Engineer: The target is the chi subunit of DNA polymerase III from a Pseudomonadota bacterium.

Target sequence: MAQVRFFILKATGGMARLRQACALTEEAYLAGGRVLVWLDDAHQLEVFDQLLWTFSDRAFVPHERLAADPAGAEAPVQLHDGAALDARILDAGFDTLVNLHTAPAAEALRFGKVIEVIDGDPAVREAGRTRFRFYREAGASPEHIEVTADG

Starting minibinder: LKKMTEKEVDAEKAKAQAEIDELQKPVKAAILKEAGGDFKKLKKLFYAAWKVFDPIHKATNEYFDALRKLARQ

Structure prediction before any mutation:
């Protein structure tokens, strides 16, 4: 069963949430993972793409926009803004999903690891509760991890 | 191979990652300066740098995975 972790931030406005997702994406990459980052649309993808190159003064997280045929993907991190996780994506060898996509999907549990990032914005929190319930009802045991501003 | 605890292996891995981070910082600063706000050029230069650093990360992971297995014995 997929390992599902919800990283919970107090901050609002969205940027801290995206920066945290970048840091978690980097952590997964450094651990040797192949990571799919799932976003809602092309605009959010463009914002995340630029942020992932620039969020750290030293991180090199190579990434690209997932092509229509994901079998040829070279970069260890791929950005996806499609409405679904279709069979070609599920068969492409990703072990980690960084989920920034709003609607729940059963296919998310096909990844070995699922990373969720929730902040203090009410819409983000409500969508996150929906995905949490969805995973739990599907048989996963999602865990909460509080993110502190200072470690 | 030295007999280390898993905790000692994890600490040594963190030190190795920190050393790689320090090597990456000036390279990234140079790439950002050279790109001058040109996103296409930025991505090209970052991909070139990744071809250097990615094998180092992979080798680091393999080395410390082996030490962790020995520590568990």
């Amino acid at each position: 069963m997929a390992q599902v972790r919800f990283f919970i931030l107090k901050a609002t406005g969205g940027m801290a949430r995206l920066r945290q997702a970048c840091a978690l994406t980097e952590e997964a990459y450094l651990a040797g993972g192949r990571v799919l980052v799932w976003l809602d649309d092309a605009h959010q993808l463009e914002v995340f793409d630029q942020l992932l190159w620039t969020f750290s003064d030293r991180a090199f997280v190579p990434h690209e926009r997932l092509a229509a045929d994901p079998a040829g993907a070279e970069a260890p991190v791929q950005l996806h803004d499609g409405a679904a996780l279709d069979a070609r994506i599920l068969d492409a060898g990703f072990d980690t999903l960084v989920n920034l996509h709003t609607a729940p999907a059963a296919e998310a549990l096909r990844f070995g690891k699922v990373i969720e990032v929730i902040d203090g914005d009410p819409a983000v929190r409500e969508a996150g509760r929906t995905r949490f319930r969805f995973y739990r009802e599907a048989g996963a045991s999602p865990e909460h991890i509080e993110v502190t501003a200072d470690g | 191979l030295k007999k280390m605890t898993e905790k000692e292996v994890d600490a040594e891995k963190a030190k190795a990652q920190a050393e790689i981070d320090e090597l990456q910082k000036p390279v990234k600063a140079a790439i950002l300066k050279e790109a001058g706000g040109d996103f296409k050029k930025l991505k090209k230069l970052f991909y070139a740098a990744w071809k250097v650093f990615d094998p180092i990360h992979k080798a680091t992971n393999e080395y410390f995975d082996a030490l962790r297995k020995l520590a568990r014995q």

Analyst: All structures and binding effects here are a model's best guesses, computed rather than measured.

Engineer: The first variant swaps K to E at position 25 and N to E at position 61. Should that pair be avoided?

Analyst: Binder K25, in helix 1, lies against target D57 and R58 and forms a salt bridge with D57. Binder N61, in helix 2, hydrogen-bonds to the backbone of target L30. And yes, predicted binding drops sharply, with no reliable placement on the target. Glutamate might repel D57, and it cannot donate a hydrogen bond as asparagine can, but either swap could be responsible.

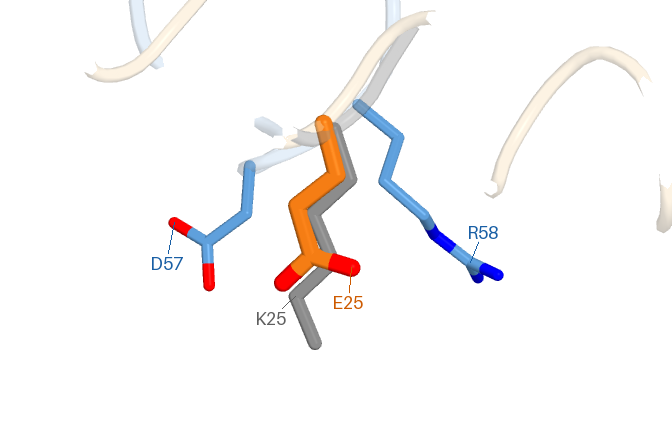
The K25E swap beside target D57 and R58, with the old side chain gray, the new one orange and target residues blue. These views use one predicted model apiece and draw its polar contacts as dashes; the text counts only contacts that most of the models share.

Engineer: Binder D54, in helix 2, hydrogen-bonds to target Y29. Does D to E at position 54 enhance predicted affinity over the parent, our best design so far?

Analyst: No, it is comparable, so the parent stays. E54 keeps the bond to Y29, which suggests the site accepts a carboxylate on a slightly longer arm.

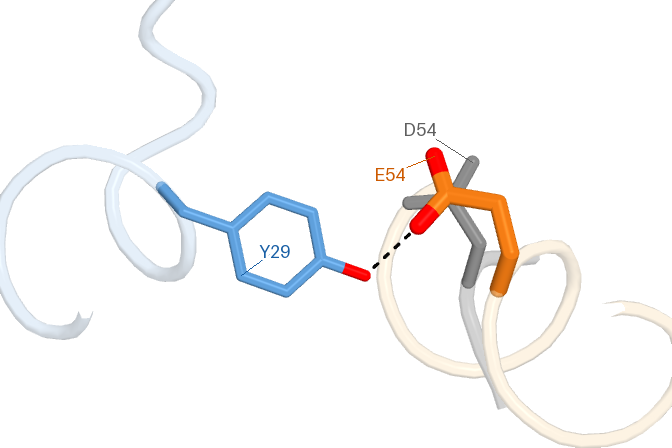
The D54E swap beside target Y29.

Engineer: Binder H57 rests against target Y29 and L30. Indicate whether H to F at position 57 raises, lowers or preserves binding.

Analyst: It lowers predicted binding greatly, and the model no longer settles on a bound arrangement. Phenylalanine seems a natural partner for tyrosine and leucine, but histidine's smaller, polar ring may fit where it cannot. Without a dependable structure, that remains a guess.

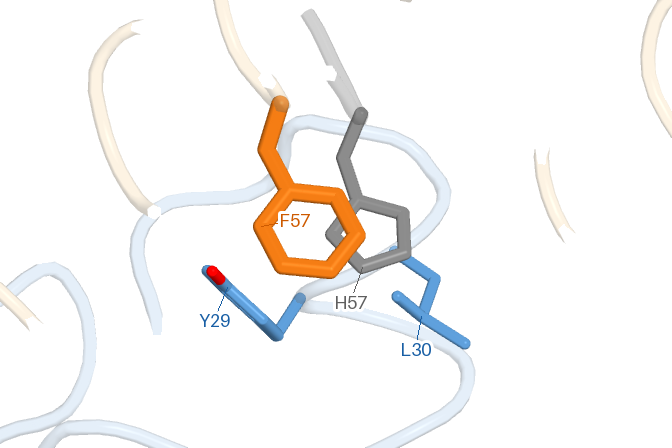
The H57F swap beside target Y29 and L30.

Engineer: Back to binder D54 and its bond to target Y29. How would binding shift with D to I at position 54?

Analyst: It is predicted to weaken. I54 leans on target P62 and P76 instead, while binder W50 loses touch with P76. Since glutamate is tolerated here, the hydrogen bond probably matters more than added hydrophobic contact.

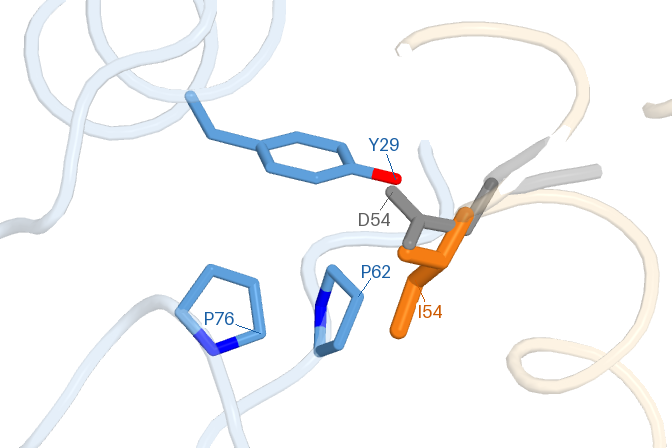
The D54I swap with target Y29, P62 and P76.

Engineer: Binder F46, in helix 2, sits against target W53 and F60. Should F to N at position 46 be avoided?

Analyst: No, it boosts predicted binding, and this variant becomes the parent. N46 still touches both rings, although binder K28 loses a hydrogen bond to the backbone of target S56 and binder W50 leaves target P76. The contacts don't explain the gain. Perhaps phenylalanine is too bulky or rigid for the space.

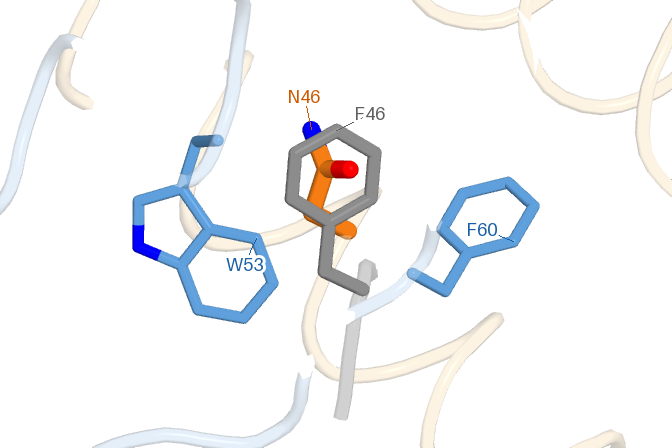
The F46N swap beside target W53 and F60.

Engineer: Binder Q24, in helix 1, hydrogen-bonds to the backbone of target R58 and touches R58 and F60. Does Q to V at position 24 enhance predicted affinity?

Analyst: No, it is greatly diminished. V24 touches the same residues, but its side chain cannot hydrogen-bond. Binder E22 also loses its salt bridge with target R58, and binder K28 and F39 lose some packing, though W50 gains some. Glutamine probably pins this target loop in a way that packing cannot replace.

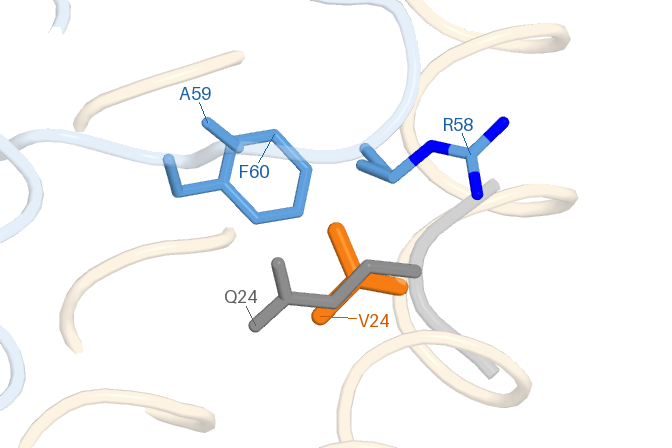
The Q24V swap with target R58, A59 and F60.

Engineer: Next come K to Q at position 58 and N to D at position 61. Binder K58 has no lasting target contact, while N61 bonds to the backbone of target L30. Does the pair raise, lower or preserve binding?

Analyst: It lowers predicted binding. Q58 makes no lasting contact either, and D61 only grazes target L30, A31 and G32. Aspartate lacks the amide hydrogens that a backbone carbonyl would accept, so position 61 is the likelier cause, though this variant cannot separate the swaps.

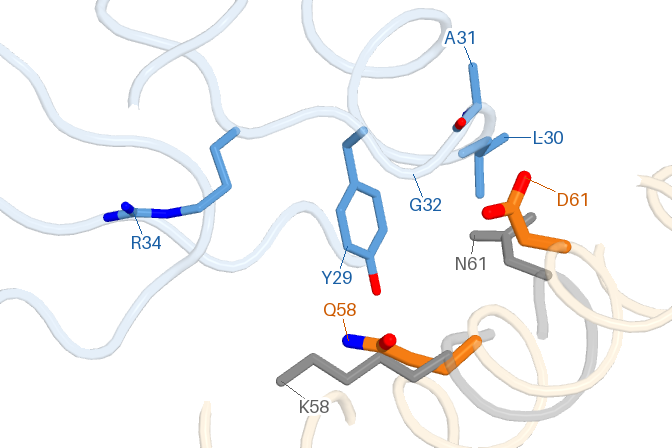
The N61D and K58Q swaps with target Y29, L30, A31, G32 and R34.

Engineer: How would binding shift with only N to A at position 61, the residue bonded to target L30?

Analyst: The model expects it to weaken. A61 just brushes target L30, A31 and G32, and the hydrogen bond is gone. With no second swap and no added charge, this points to the asparagine's bond as useful in itself.

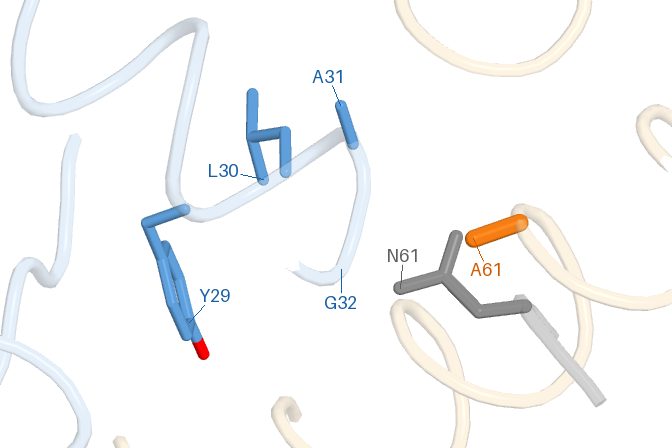
The N61A swap with target Y29, L30, A31 and G32.

Engineer: The parent's N46 touches target W53 and F60. Should N to E at position 46 be avoided?

Analyst: Not necessarily; it is neutral in the prediction, and N46 stays. E46 lies against the same rings, so the earlier gain apparently doesn't depend on asparagine's amide.

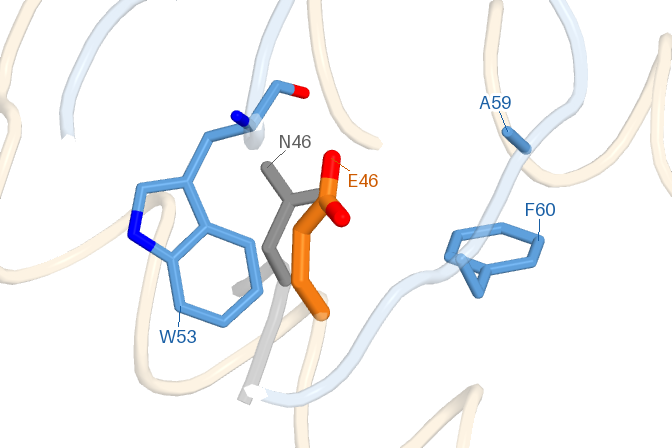
The N46E swap with target W53, A59 and F60.

Engineer: In the parent, binder Y47 rests on target W53. Does Y to R at position 47 enhance predicted affinity?

Analyst: Yes, it is enhanced, and R47 is carried forward. Arginine also rests on W53. Binder W50 gains contact with target E74 and binder D54 with target P62, while binder F39 loses W53. Replacing the rigid ring may let helix 2 settle differently on the target.

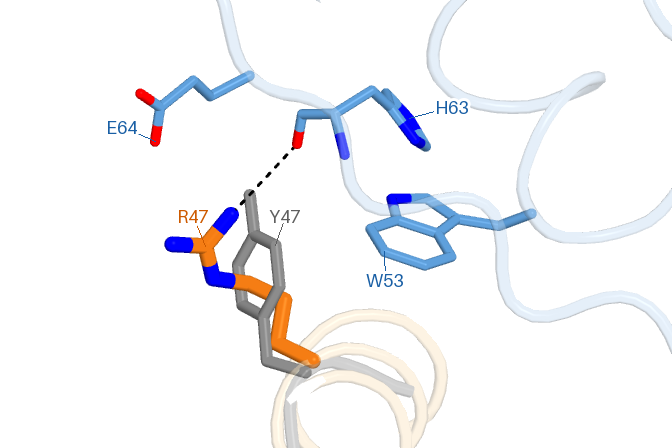
The Y47R swap with target W53, H63 and E64.

Engineer: With binder R47 now on target W53, does R to A at position 47 raise, lower or preserve binding?

Analyst: It preserves predicted binding, so the parent keeps R47. A47 hardly reaches W53, but binder F39 and W50 now touch that ring. The previous gain therefore probably owes more to removing tyrosine than to arginine's charge or length.

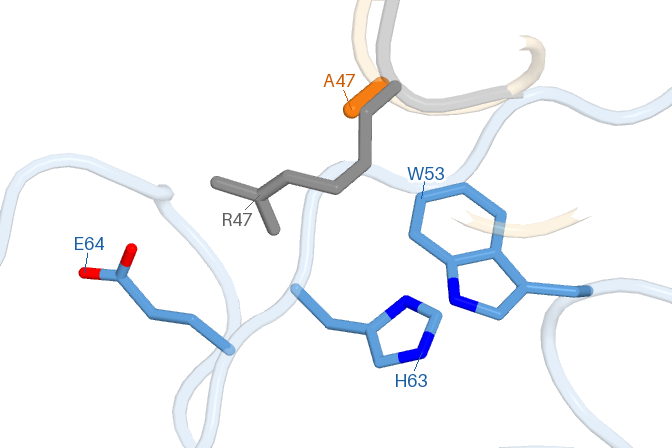
The R47A swap with target W53, H63 and E64.

Engineer: Binder N46 lies against target W53 and F60. How would binding shift with N to M at position 46?

Analyst: It is not expected to shift, and N46 remains. M46 touches both rings. Among other small changes, binder K28 regains its bond to target S56, and binder D21 nears the like-charged target E26. Polar, acidic and hydrophobic side chains all serve at position 46, so being slimmer or more flexible than phenylalanine may be what counts.

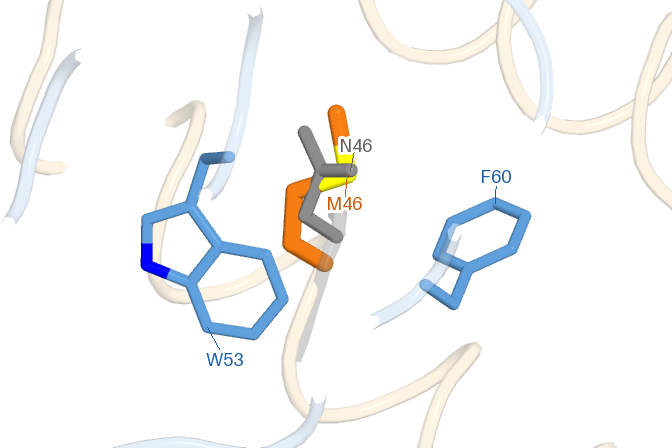
The N46M swap beside target W53 and F60.

Engineer: Binder D54 bonds to target Y29 and touches Y29 and P62, while binder N61 bonds to target L30. Should D to M at position 54, together with N to F at position 61, be avoided?

Analyst: Yes, predicted binding drops steeply. M54 only skims Y29, F61 lies on target A31, and neither keeps its hydrogen bond. Binder Q17 also loses a bond to the backbone of L30. The blame can't be divided, but the result fits the earlier signs that this patch prefers polar partners.

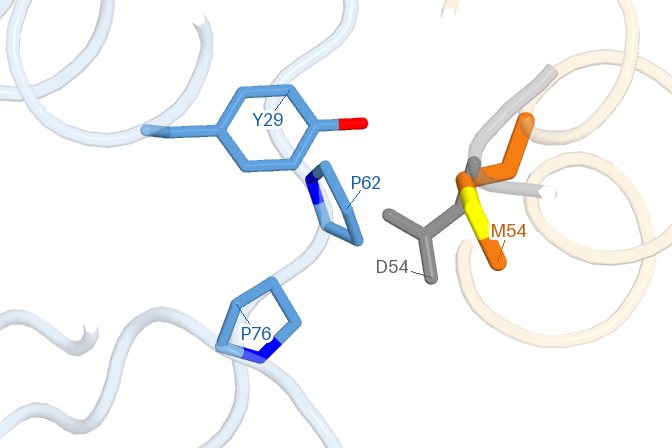
The D54M swap with target Y29, P62 and P76.

Engineer: Binder D21, in helix 1, touches target R58, and binder A49, in helix 2, touches target F60. Does D to E at position 21, with A to G at position 49, enhance predicted affinity?

Analyst: Yes, and both swaps enter the parent. E21 still touches R58, though it sits near the like-charged target E26, and G49 has little contact with F60. Binder K25 gains packing against target D57, while binder N46 loses F60. These changes offer no clear explanation, and neither swap can be credited alone.

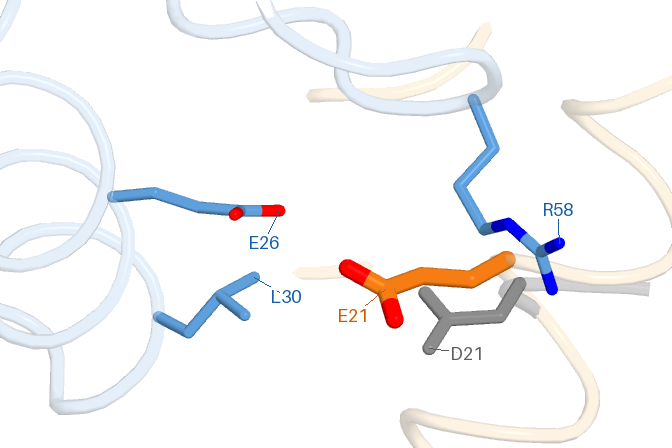
The D21E swap with target E26, L30 and R58.

Engineer: Binder F39, in helix 2, lies against target Q50. Does F to W at position 39 raise, lower or preserve binding?

Analyst: It preserves predicted binding, so F39 stays. The larger ring keeps Q50 and also reaches target W53. There seems to be room here, but little reward for filling it.

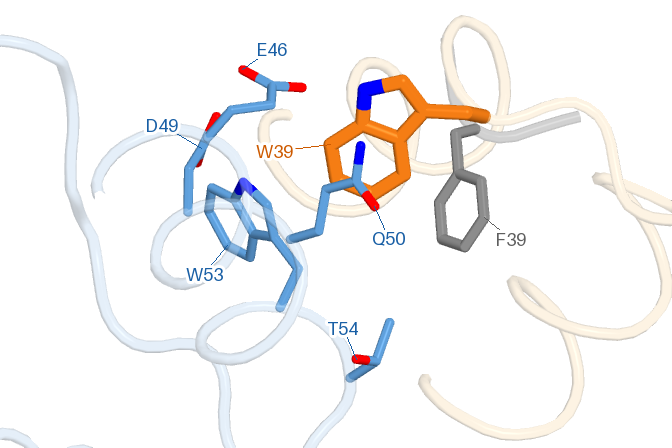
The F39W swap with target E46, D49, Q50, W53 and T54.

Engineer: Binder K28, in helix 1, hydrogen-bonds to the backbone of target W53 and A59 and lies along D57, R58 and F60. How would binding shift with K to R at position 28?

Analyst: It is predicted to weaken. R28 keeps those bonds and adds one to the backbone of target S56, and binder R47 forms salt bridges with target E64 and E74. However, R47 leaves target W53, and binder Q24 loses its packing on target R58. Lysine's compact tip may suit this loop better than arginine's broad head, despite the extra polar contacts.

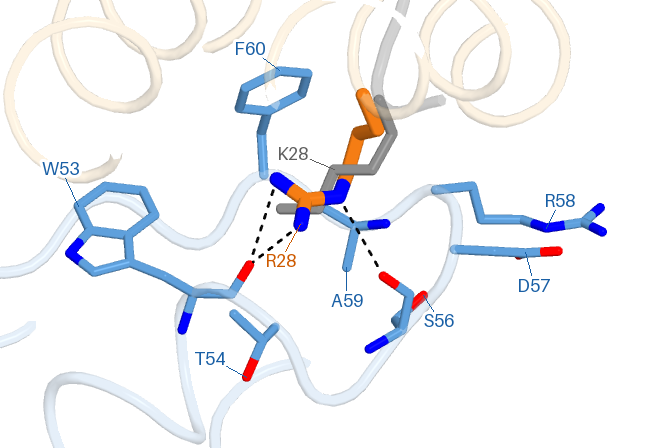
The K28R swap with target W53, T54 and S56 through F60.

Engineer: Take the same binder lysine, bonded to the backbone of target W53 and A59. Should K to P at position 28 be avoided?

Analyst: Yes, predicted binding falls a long way, and no trustworthy complex emerges. Proline cannot donate those hydrogen bonds and tends to break helices, so it may disrupt both the contact and helix 1 itself.

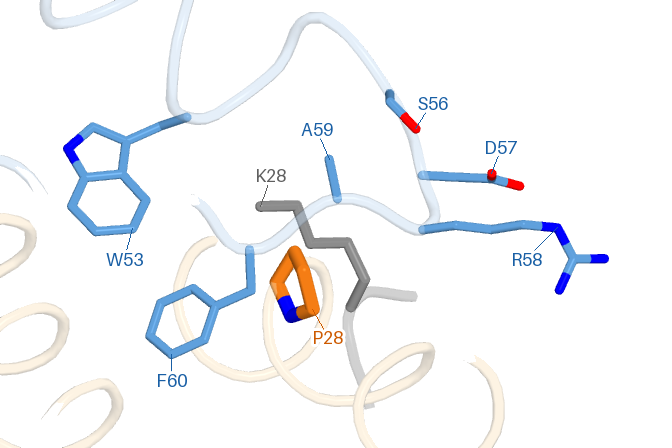
The K28P swap with target W53 and S56 through F60.

Engineer: Binder F39 still rests on target Q50. Does F to Y at position 39 enhance predicted affinity?

Analyst: No, it is comparable, and the parent is unchanged. Y39 rests on Q50 too, with no new bond from its hydroxyl. The aromatic side chains appear interchangeable here.

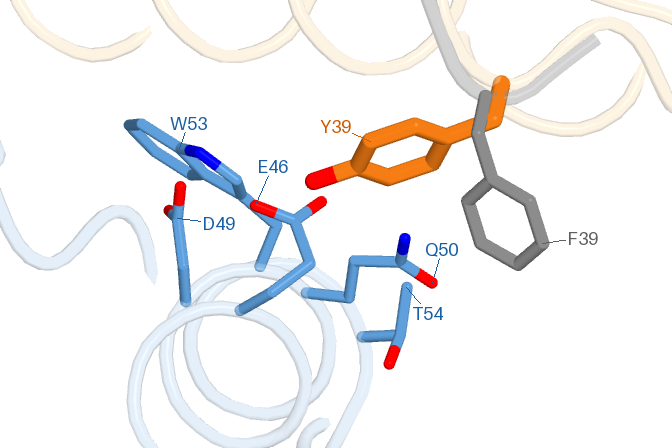
The F39Y swap with target E46, D49, Q50, W53 and T54.

Engineer: Which design comes out best overall?

Analyst: The one carrying D to E at position 21, F to N at position 46, Y to R at position 47 and A to G at position 49. It is predicted to bind far better than the start, and its interface is modelled with confidence.

Final sequence: LKKMTEKEVDAEKAKAQAEIEELQKPVKAAILKEAGGDFKKLKKLNRAGWKVFDPIHKATNEYFDALRKLARQ

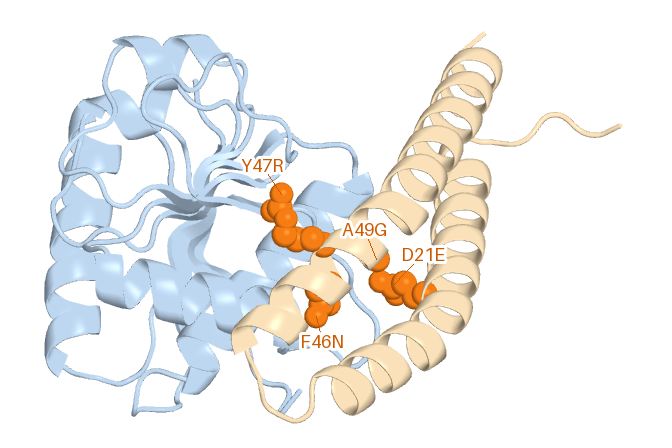
The whole final complex, with the target pale blue, the binder pale orange and side chains that differ from the start as orange spheres.

Engineer: What does this target want from a binder?

Analyst: The predictions favor well-placed hydrogen bonds in two regions. Along the target stretch from W53 to F60, they favor binder Q24 and K28, both gripping the backbone. Around target Y29 and L30, they favor D or E at binder position 54, histidine at 57 and asparagine at 61.

Binder V27, I31 and F53 cover target F60, and W50 spans target W53, P62, E74 and A75. Binder E22, K25, K43 and K51 pair with target R58, D57, D49 and E74, respectively. None of these is changed alone, so their individual worth is unknown.

Beside target W53, the predictions favor replacing the starting aromatics, with N, E or M at binder position 46 and R or A at 47. Position 39 accepts F, W or Y, and E21 and G49 are supported only as a pair. The changes they disfavor are arginine or proline at 28, phenylalanine at 57, and trading the hydrogen-bonding side chains at 24, 54 or 61 for hydrophobic ones.